Engineer: This site on L-malyl-CoA/beta-methylmalyl-CoA lyase (citE1) from Haloarcula marismortui mixes nonpolar patches with aspartates, lysines and an exposed strand edge. A binder has to cover the greasy surfaces without stranding the polar groups between them.

The target sequence is: MTRLCRTFQTAPAAIPNDNSAKFLVSGLTSKGFQAPDWLVPDIEDGTAPSMKDEAVDNIIEHIPDHADDFAGDILPRVEWAYDDANARERGIEQVTRLAEAVGEELDGFVFPKVGRLDDVRDAAGVIADAERDAGLPEGTLEMAIILETAPGRSDLREICQYATDSRLSGLVFGPVDYTAELGGRTLDGERPRWDGLLEALSNETSAADIVAIGGPFDQLFHERAGVTYYNAEGYADQVAYEATIGIDGSWSLHPKQTEQANRIHMPTVEEMERDLHKIESFNEAKREGTGAVVVDGQMVDEATYKNFANTVKTVRAIDETHPAQTEAYYDDDLLARARDVELIFG

The starting nanobody (VHH) is: QVQLQESGGGLVQPGGSLRLSCAASGFTFSQWEMSWVRQAPGEGREWVSYISESGGSTYYADSVKGRFTIARDNVKNTLYLLMDSLKSDDTAVYYCARGFWVGFYGTYRYGIDVWGQGTQVTVSS

Structure prediction before any mutation:
Amino acid sequence: MTRLCRTFQTAPAAIPNDNSAKFLVSGLTSKGFQAPDWLVPDIEDGTAPSMKDEAVDNIIEHIPDHADDFAGDILPRVEWAYDDANARERGIEQVTRLAEAVGEELDGFVFPKVGRLDDVRDAAGVIADAERDAGLPEGTLEMAIILETAPGRSDLREICQYATDSRLSGLVFGPVDYTAELGGRTLDGERPRWDGLLEALSNETSAADIVAIGGPFDQLFHERAGVTYYNAEGYADQVAYEATIGIDGSWSLHPKQTEQANRIHMPTVEEMERDLHKIESFNEAKREGTGAVVVDGQMVDEATYKNFANTVKTVRAIDETHPAQTEAYYDDDLLARARDVELIFG
Amino acid sequence: QVQLQESGGGLVQPGGSLRLSCAASGFTFSQWEMSWVRQAPGEGREWVSYISESGGSTYYADSVKGRFTIARDNVKNTLYLLMDSLKSDDTAVYYCARGFWVGFYGTYRYGIDVWGQGTQVTVSS
């Protein structure tokens, strides 16, 4: 079953402003295509070291006011690092406090800077302990991790295999910390592309049926004559590339990026029409025969059927969470077919 | 549709005053920082002034500090620039601009994503 995460929007949970929860509340109240599938209140790198306690306080204060009206998932990013005991200790406290205070309103946590599989197991254990202490049912809170360390990259396959039977539901690429750890650098404006890592991420997460999420796009603005302009095209190009290689979602730093990524990650009308036709034709032929059928010159069997079914499952997941988006994006007849078609294999 | 429409420009003598207005529509005005940017003939665009979403924080370019005042009315969805003691160097097209802050690694960057059509201010004897 496809886990919905077209967009992973981080929002600093505290900023140096009279309204320190400004970005958190903006993320919780975004509408339409600006509403992320995953909102990530950010205690970690998005929040200054002196403000991390205030970030936790802001999450506790504001989540209850907005959670019932927020359609997506809420997964705070806590402090963590495989090689920093103080960061781990602060992360444990943050998970414990948040689970106790607002655990019924949260969907899970995001852990940055994870190491090898054992470190990922330790992080999952922190969530499990917090669930017990807060009186939450086991498995209430899921986990996503940021793949941004050399040890984490080395254990990518093992980590994804662990996710098959655990609370780990997503892996997110962190290119800035990853590049720094490897000693990578920018030469003459040439930035690391990490295409091989992204391909491996897409492959291993698909094998485990969990989500892969691309890294943030930090070329946010063009500058011309001392004035900065939003770089909409650059972000769209990165999101489109991620979608073409099978990355499930994109990192967003603002509702404006979220809108672009949500739209780009929608199955197109053409994809929907094509895949629905093949499913409908197979279903009709199955009533008369067995196994495989030819539709438009292509063999359709149970294995290829699953590919077409994934399109429908993705649209249904979006529709269940954000019906206003699907109703605006697809015409009524096409959406009704997607809602109603029987998925025989599933 | 996000739209910004400036008004209030015109011809004025040195030492004079003008008030520019910018009517905003198509977005929740009170949740966005706003700026004024100007472009003199034959020049690039120059940032003039900034105001936070609440109006609690304002900033000005050194060239206009003490002479210009930025203000907003979040009920009427209107941004203002009050310009006093105008000089010939202030002759420019003045643009209302919507921007936003993005936080990344504890650093905050501001950029403009929507511009108005501009209003001409000419300071001439």

How do they meet?

Analyst: All the structures and outcomes here are computed predictions, with no measurement behind them. Numbering runs sequentially along each chain and follows no antibody scheme. The binder's CDR3 makes most of the contacts, laying aromatic rings on the target and pairing its backbone with the strand.

Engineer: Taking that as the baseline, what does I112F in CDR3 do?

Analyst: Predicted affinity is lower. The binder's Ile112 forms backbone hydrogen bonds with target Thr228 and Tyr230, whereas the phenylalanine candidate cannot be placed reliably. The bulky ring may interfere with that pairing.

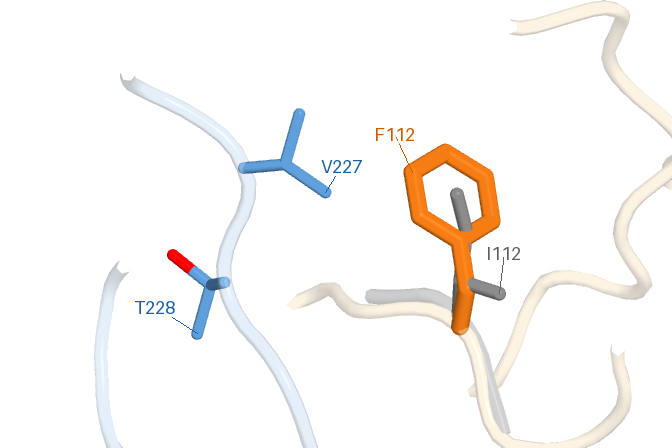
I112F near target Val227 and Thr228, with the old binder overlaid on the new pose, the old side chain gray, the new one orange and target residues blue. The close-ups each come from a single predicted structure, whose polar contacts are dashed; the text counts only contacts that most of the models share.

Engineer: What about F104Y and I112M together, both in CDR3?

Analyst: They bring a large predicted gain and form the new baseline. Tyr104 keeps the phenylalanine's contacts with target Pro216, Asp218 and Leu253 but leaves Val176, while Met112 preserves the strand pairing. Binder Tyr105 also stops resting against target Asp177. The hydroxyl may suit a partly polar patch, and flexible methionine may fit better beside the strand, but neither substitution can be credited alone.

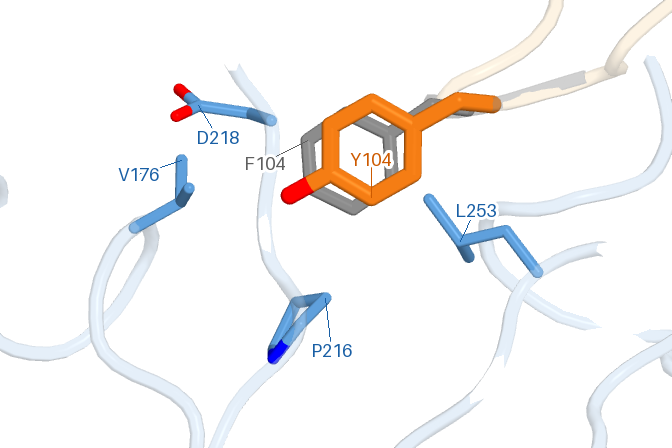
F104Y among target Val176, Pro216, Asp218 and Leu253.

Engineer: And G111A, in the same loop?

Analyst: Predicted affinity falls sharply. Gly111 only grazes target Phe221 and Thr228, yet adding a methyl leaves the binding arrangement uncertain. The loop may need glycine's backbone freedom, or there may be no room for a side chain.

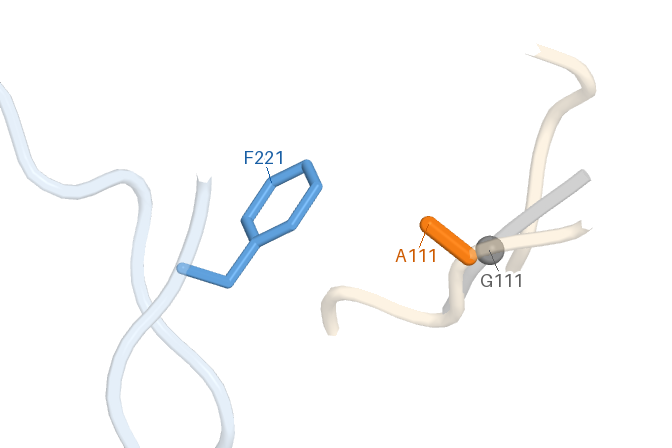
G111A beside target Phe221, with the old binder overlaid on the new pose.

Engineer: How does the neighboring M112L fare?

Analyst: It is probably a predicted loss, so methionine stays. Leucine keeps the backbone bonds to target Thr228 and Tyr230. Binder Val37 and Arg109 gain contacts with target Val227 and Leu220 respectively, while binder Val102 leaves target Phe221. These shifts don't clearly explain the result.

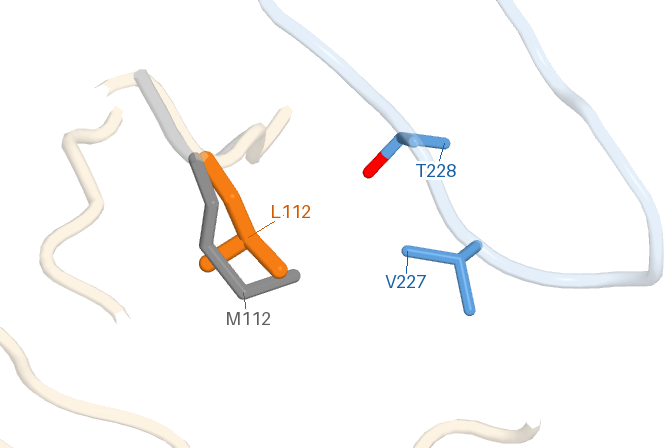
M112L beside target Val227 and Thr228.

Engineer: What happens with Y104Q?

Analyst: Predicted affinity is much lower. Tyrosine lies against target Pro216, Asp218 and Leu253, and glutamine yields no dependable placement. An amide can hydrogen-bond, but it presumably cannot replace a broad ring against proline and leucine.

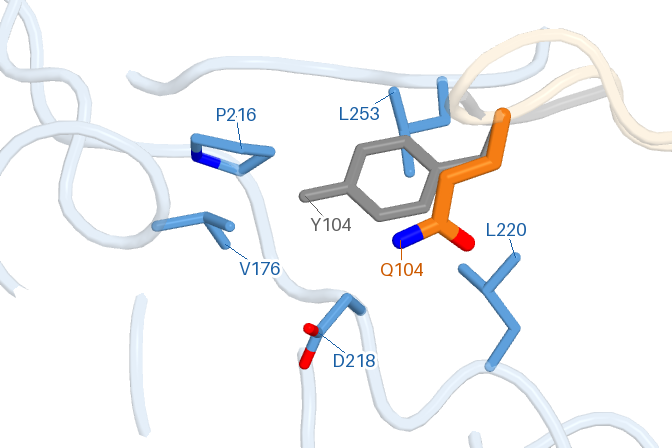
Y104Q with target Val176, Pro216, Asp218, Leu220 and Leu253.

Engineer: And M112D, back at the strand?

Analyst: That is a large predicted loss. Methionine's backbone pairs with target Thr228 and Tyr230, but with aspartate the complex is no longer modelled with confidence. A short, charged side chain may be costly to bury, especially with target Asp218 in the vicinity.

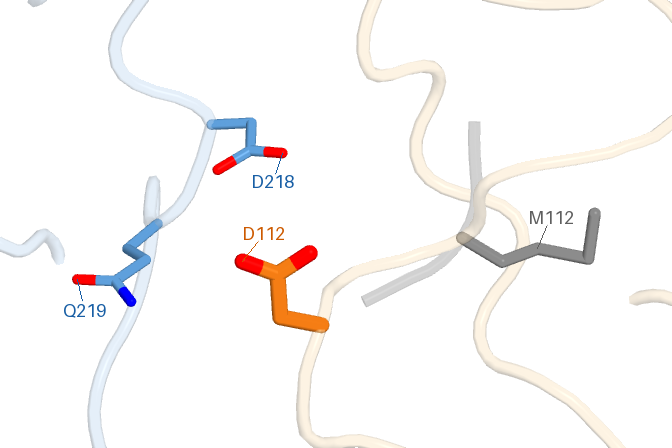
M112D with target Asp218 and Gln219, the old binder overlaid on the new pose.

Engineer: What does Y105R in CDR3 do?

Analyst: Predicted affinity is higher, and this candidate becomes the baseline. Tyr105 sits against target Asp45 and Val176 and hydrogen-bonds to Asp177. Arginine keeps the valine contact and forms salt bridges with both aspartates, so its positive charge plausibly suits this acidic corner.

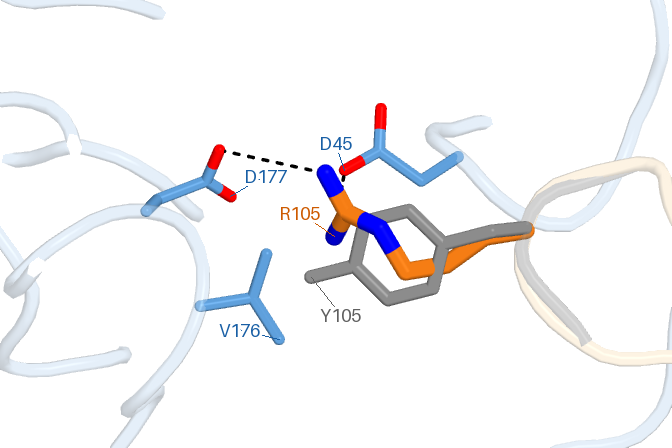
Y105R with target Asp45, Val176 and Asp177.

Engineer: How about G103F, two residues earlier?

Analyst: Predicted affinity is essentially unchanged, and the baseline stands. Gly103 just brushes target Pro12 and Phe23, whereas phenylalanine covers both, along with Ile15 and Pro16. Binder Gln31 and Tyr108 gain hydrogen bonds, but binder Trp101 loses target Phe23, and binder Val102 loses target Phe221 and Leu253. These changes may cancel.

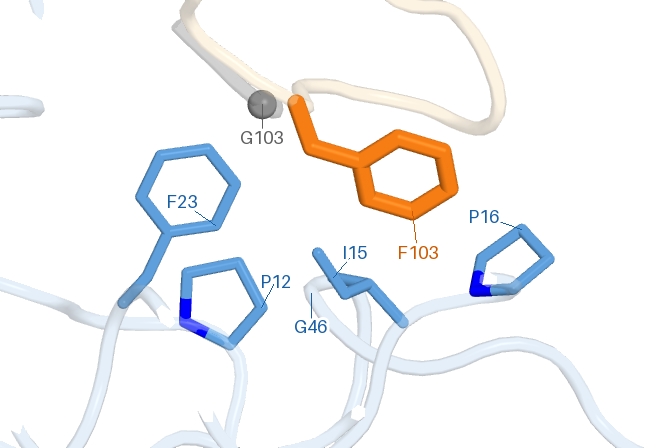
G103F with target Pro12, Ile15, Pro16, Phe23 and Gly46.

Engineer: What about F100E, near the start of CDR3?

Analyst: A large predicted loss follows. Phe100 nestles among target Phe221, Tyr230, His254 and Lys256, and the glutamate candidate has no trustworthy pose. Any attraction to the lysine apparently cannot make up for removing a ring from this aromatic cluster.

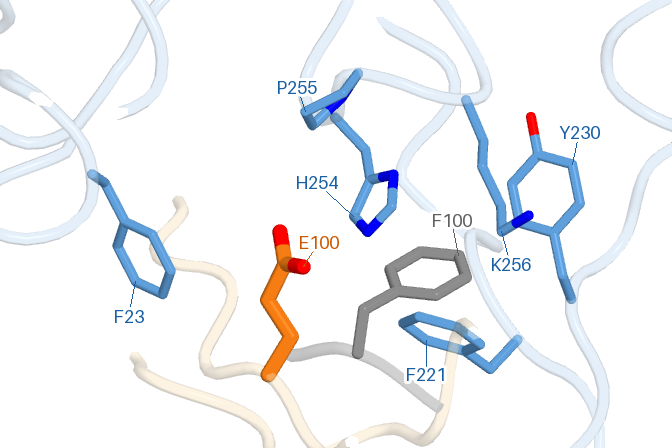
F100E with target Phe23, Phe221, Tyr230, His254, Pro255 and Lys256.

Engineer: And G103Y?

Analyst: It gives a slight predicted gain and joins the baseline. Tyrosine covers target Pro12, Ile15, Pro16 and Phe23, a patch glycine hardly reaches, and binder Tyr108 gains a hydrogen bond to the Pro16 backbone. In exchange, binder Trp101, Val102 and Tyr104 lose contact with target Phe23, Leu253 and Pro216 respectively. Phenylalanine covers the same patch, so the contacts leave tyrosine's small advantage unexplained.

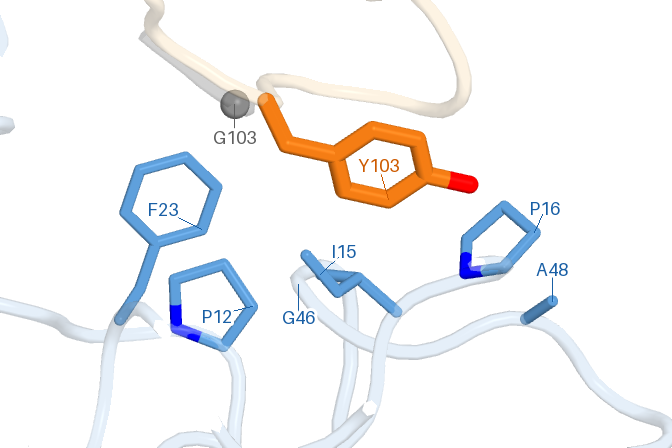
G103Y with target Pro12, Ile15, Pro16, Phe23, Gly46 and Ala48.

Engineer: What comes of W101T, also in CDR3?

Analyst: Predicted affinity rises, and the substitution is carried forward. Both residues only skim target Phe23 and His254. Elsewhere, binder Arg109 gains contact with target Leu220, while binder Glu33 loses its salt bridge to target Lys22. Shedding a large, little-used ring may help the loop settle, though the direct contacts don't show why.

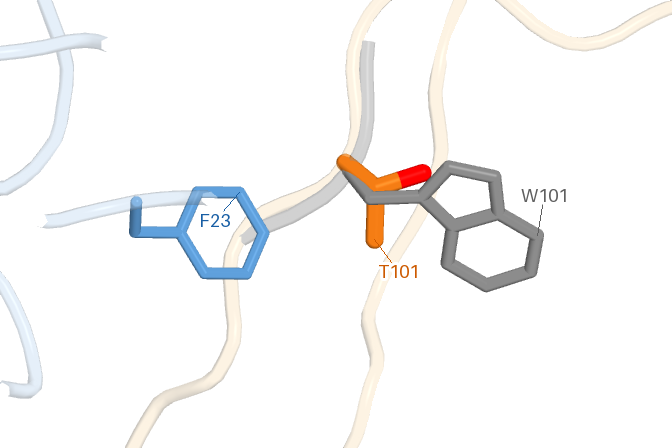
W101T beside target Phe23.

Engineer: Over in CDR2, how does E53Y compare?

Analyst: Predicted affinity stays about level, so glutamate remains. Tyrosine trades the salt bridge with target Lys22 for packing against that lysine and a hydrogen bond to target Asn17. Binder Gln31 gains contacts while binder Arg105 and Arg109 lose some, which may amount to an even exchange.

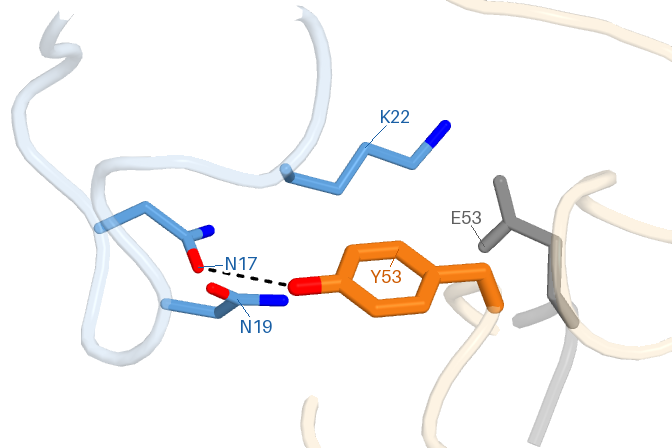
E53Y with target Asn17, Asn19 and Lys22.

Engineer: What does F100Q do?

Analyst: Predicted affinity is far lower. Glutamine touches target Phe23 and Pro255 instead of Phe221, Tyr230, His254 and Lys256, and binder Tyr103 loses target Ile15 and Pro16. Gains elsewhere, including binder Glu33's restored salt bridge, do not compensate. Since a neutral amide fares badly too, the missing ring is a likelier cause at this position than charge alone.

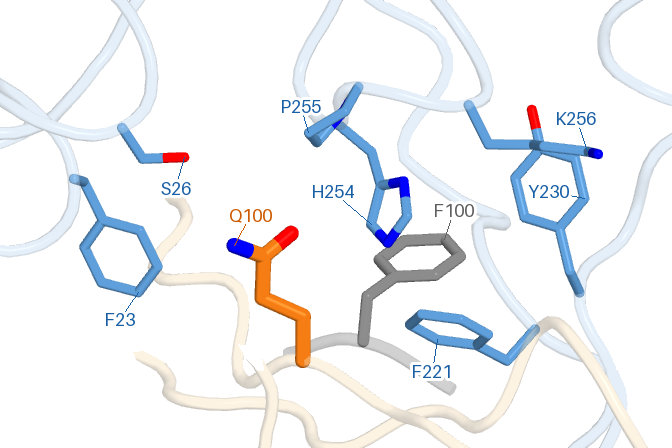
F100Q with target Phe23, Ser26, Phe221, Tyr230, His254, Pro255 and Lys256.

Engineer: And R105V?

Analyst: There is no appreciable predicted change, and arginine stays. In this baseline Arg105 bridges to target Asp45 and rests on Val176, while valine makes no consistent contact. Binder Arg109 also loses its hold on target Asp218 and Leu220. The contacts don't explain this tolerance, which cautions against attributing arginine's advantage over tyrosine solely to salt bridges.

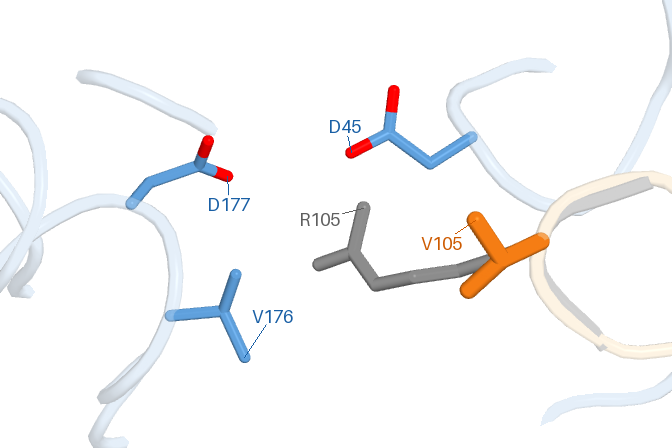
R105V with target Asp45, Val176 and Asp177.

Engineer: Which candidate is best overall?

Analyst: The one carrying W101T, G103Y, F104Y, Y105R and I112M. Its predicted affinity is much higher than the starting design's, and its interface is modelled with confidence.

Its sequence is: QVQLQESGGGLVQPGGSLRLSCAASGFTFSQWEMSWVRQAPGEGREWVSYISESGGSTYYADSVKGRFTIARDNVKNTLYLLMDSLKSDDTAVYYCARGFTVYYRGTYRYGMDVWGQGTQVTVSS

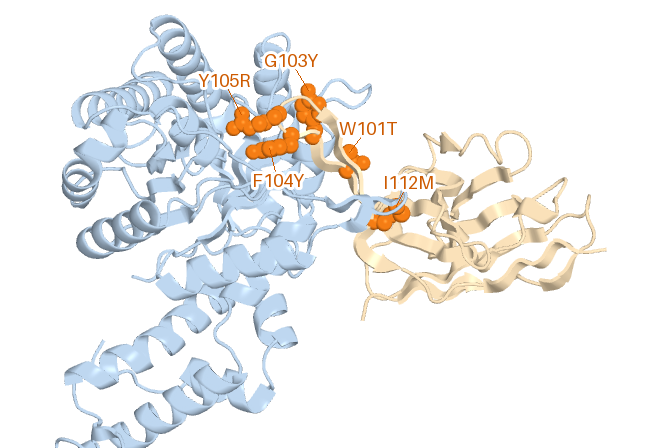
The whole final complex, with the target pale blue, the binder pale orange and side chains that differ from the start as orange spheres.

Engineer: So what does this target want from a binder?

Analyst: The predictions favor a CDR3 anchored by aromatic rings, with Phe100 among target Phe221, Tyr230, His254 and Lys256, and Tyr104 against target Asp218 and Leu253. They also favor glycine at 111, followed by a flexible, nonpolar methionine whose backbone pairs with target Thr228 and Tyr230.

Around that core, tyrosine at binder position 103 helps slightly, and threonine is preferred to tryptophan at 101. Arginine is preferred to tyrosine at 105, although valine does about as well, and 53 accepts glutamate or tyrosine. Binder Trp32, Tyr108, Asp113 and Trp115 also contact the target, but no candidate tests them.

The predictions argue against swapping the ring at 100 for glutamate or glutamine, the ring at 104 for glutamine, or Gly111 for even alanine. At 112 they disfavor aspartate, phenylalanine and probably leucine.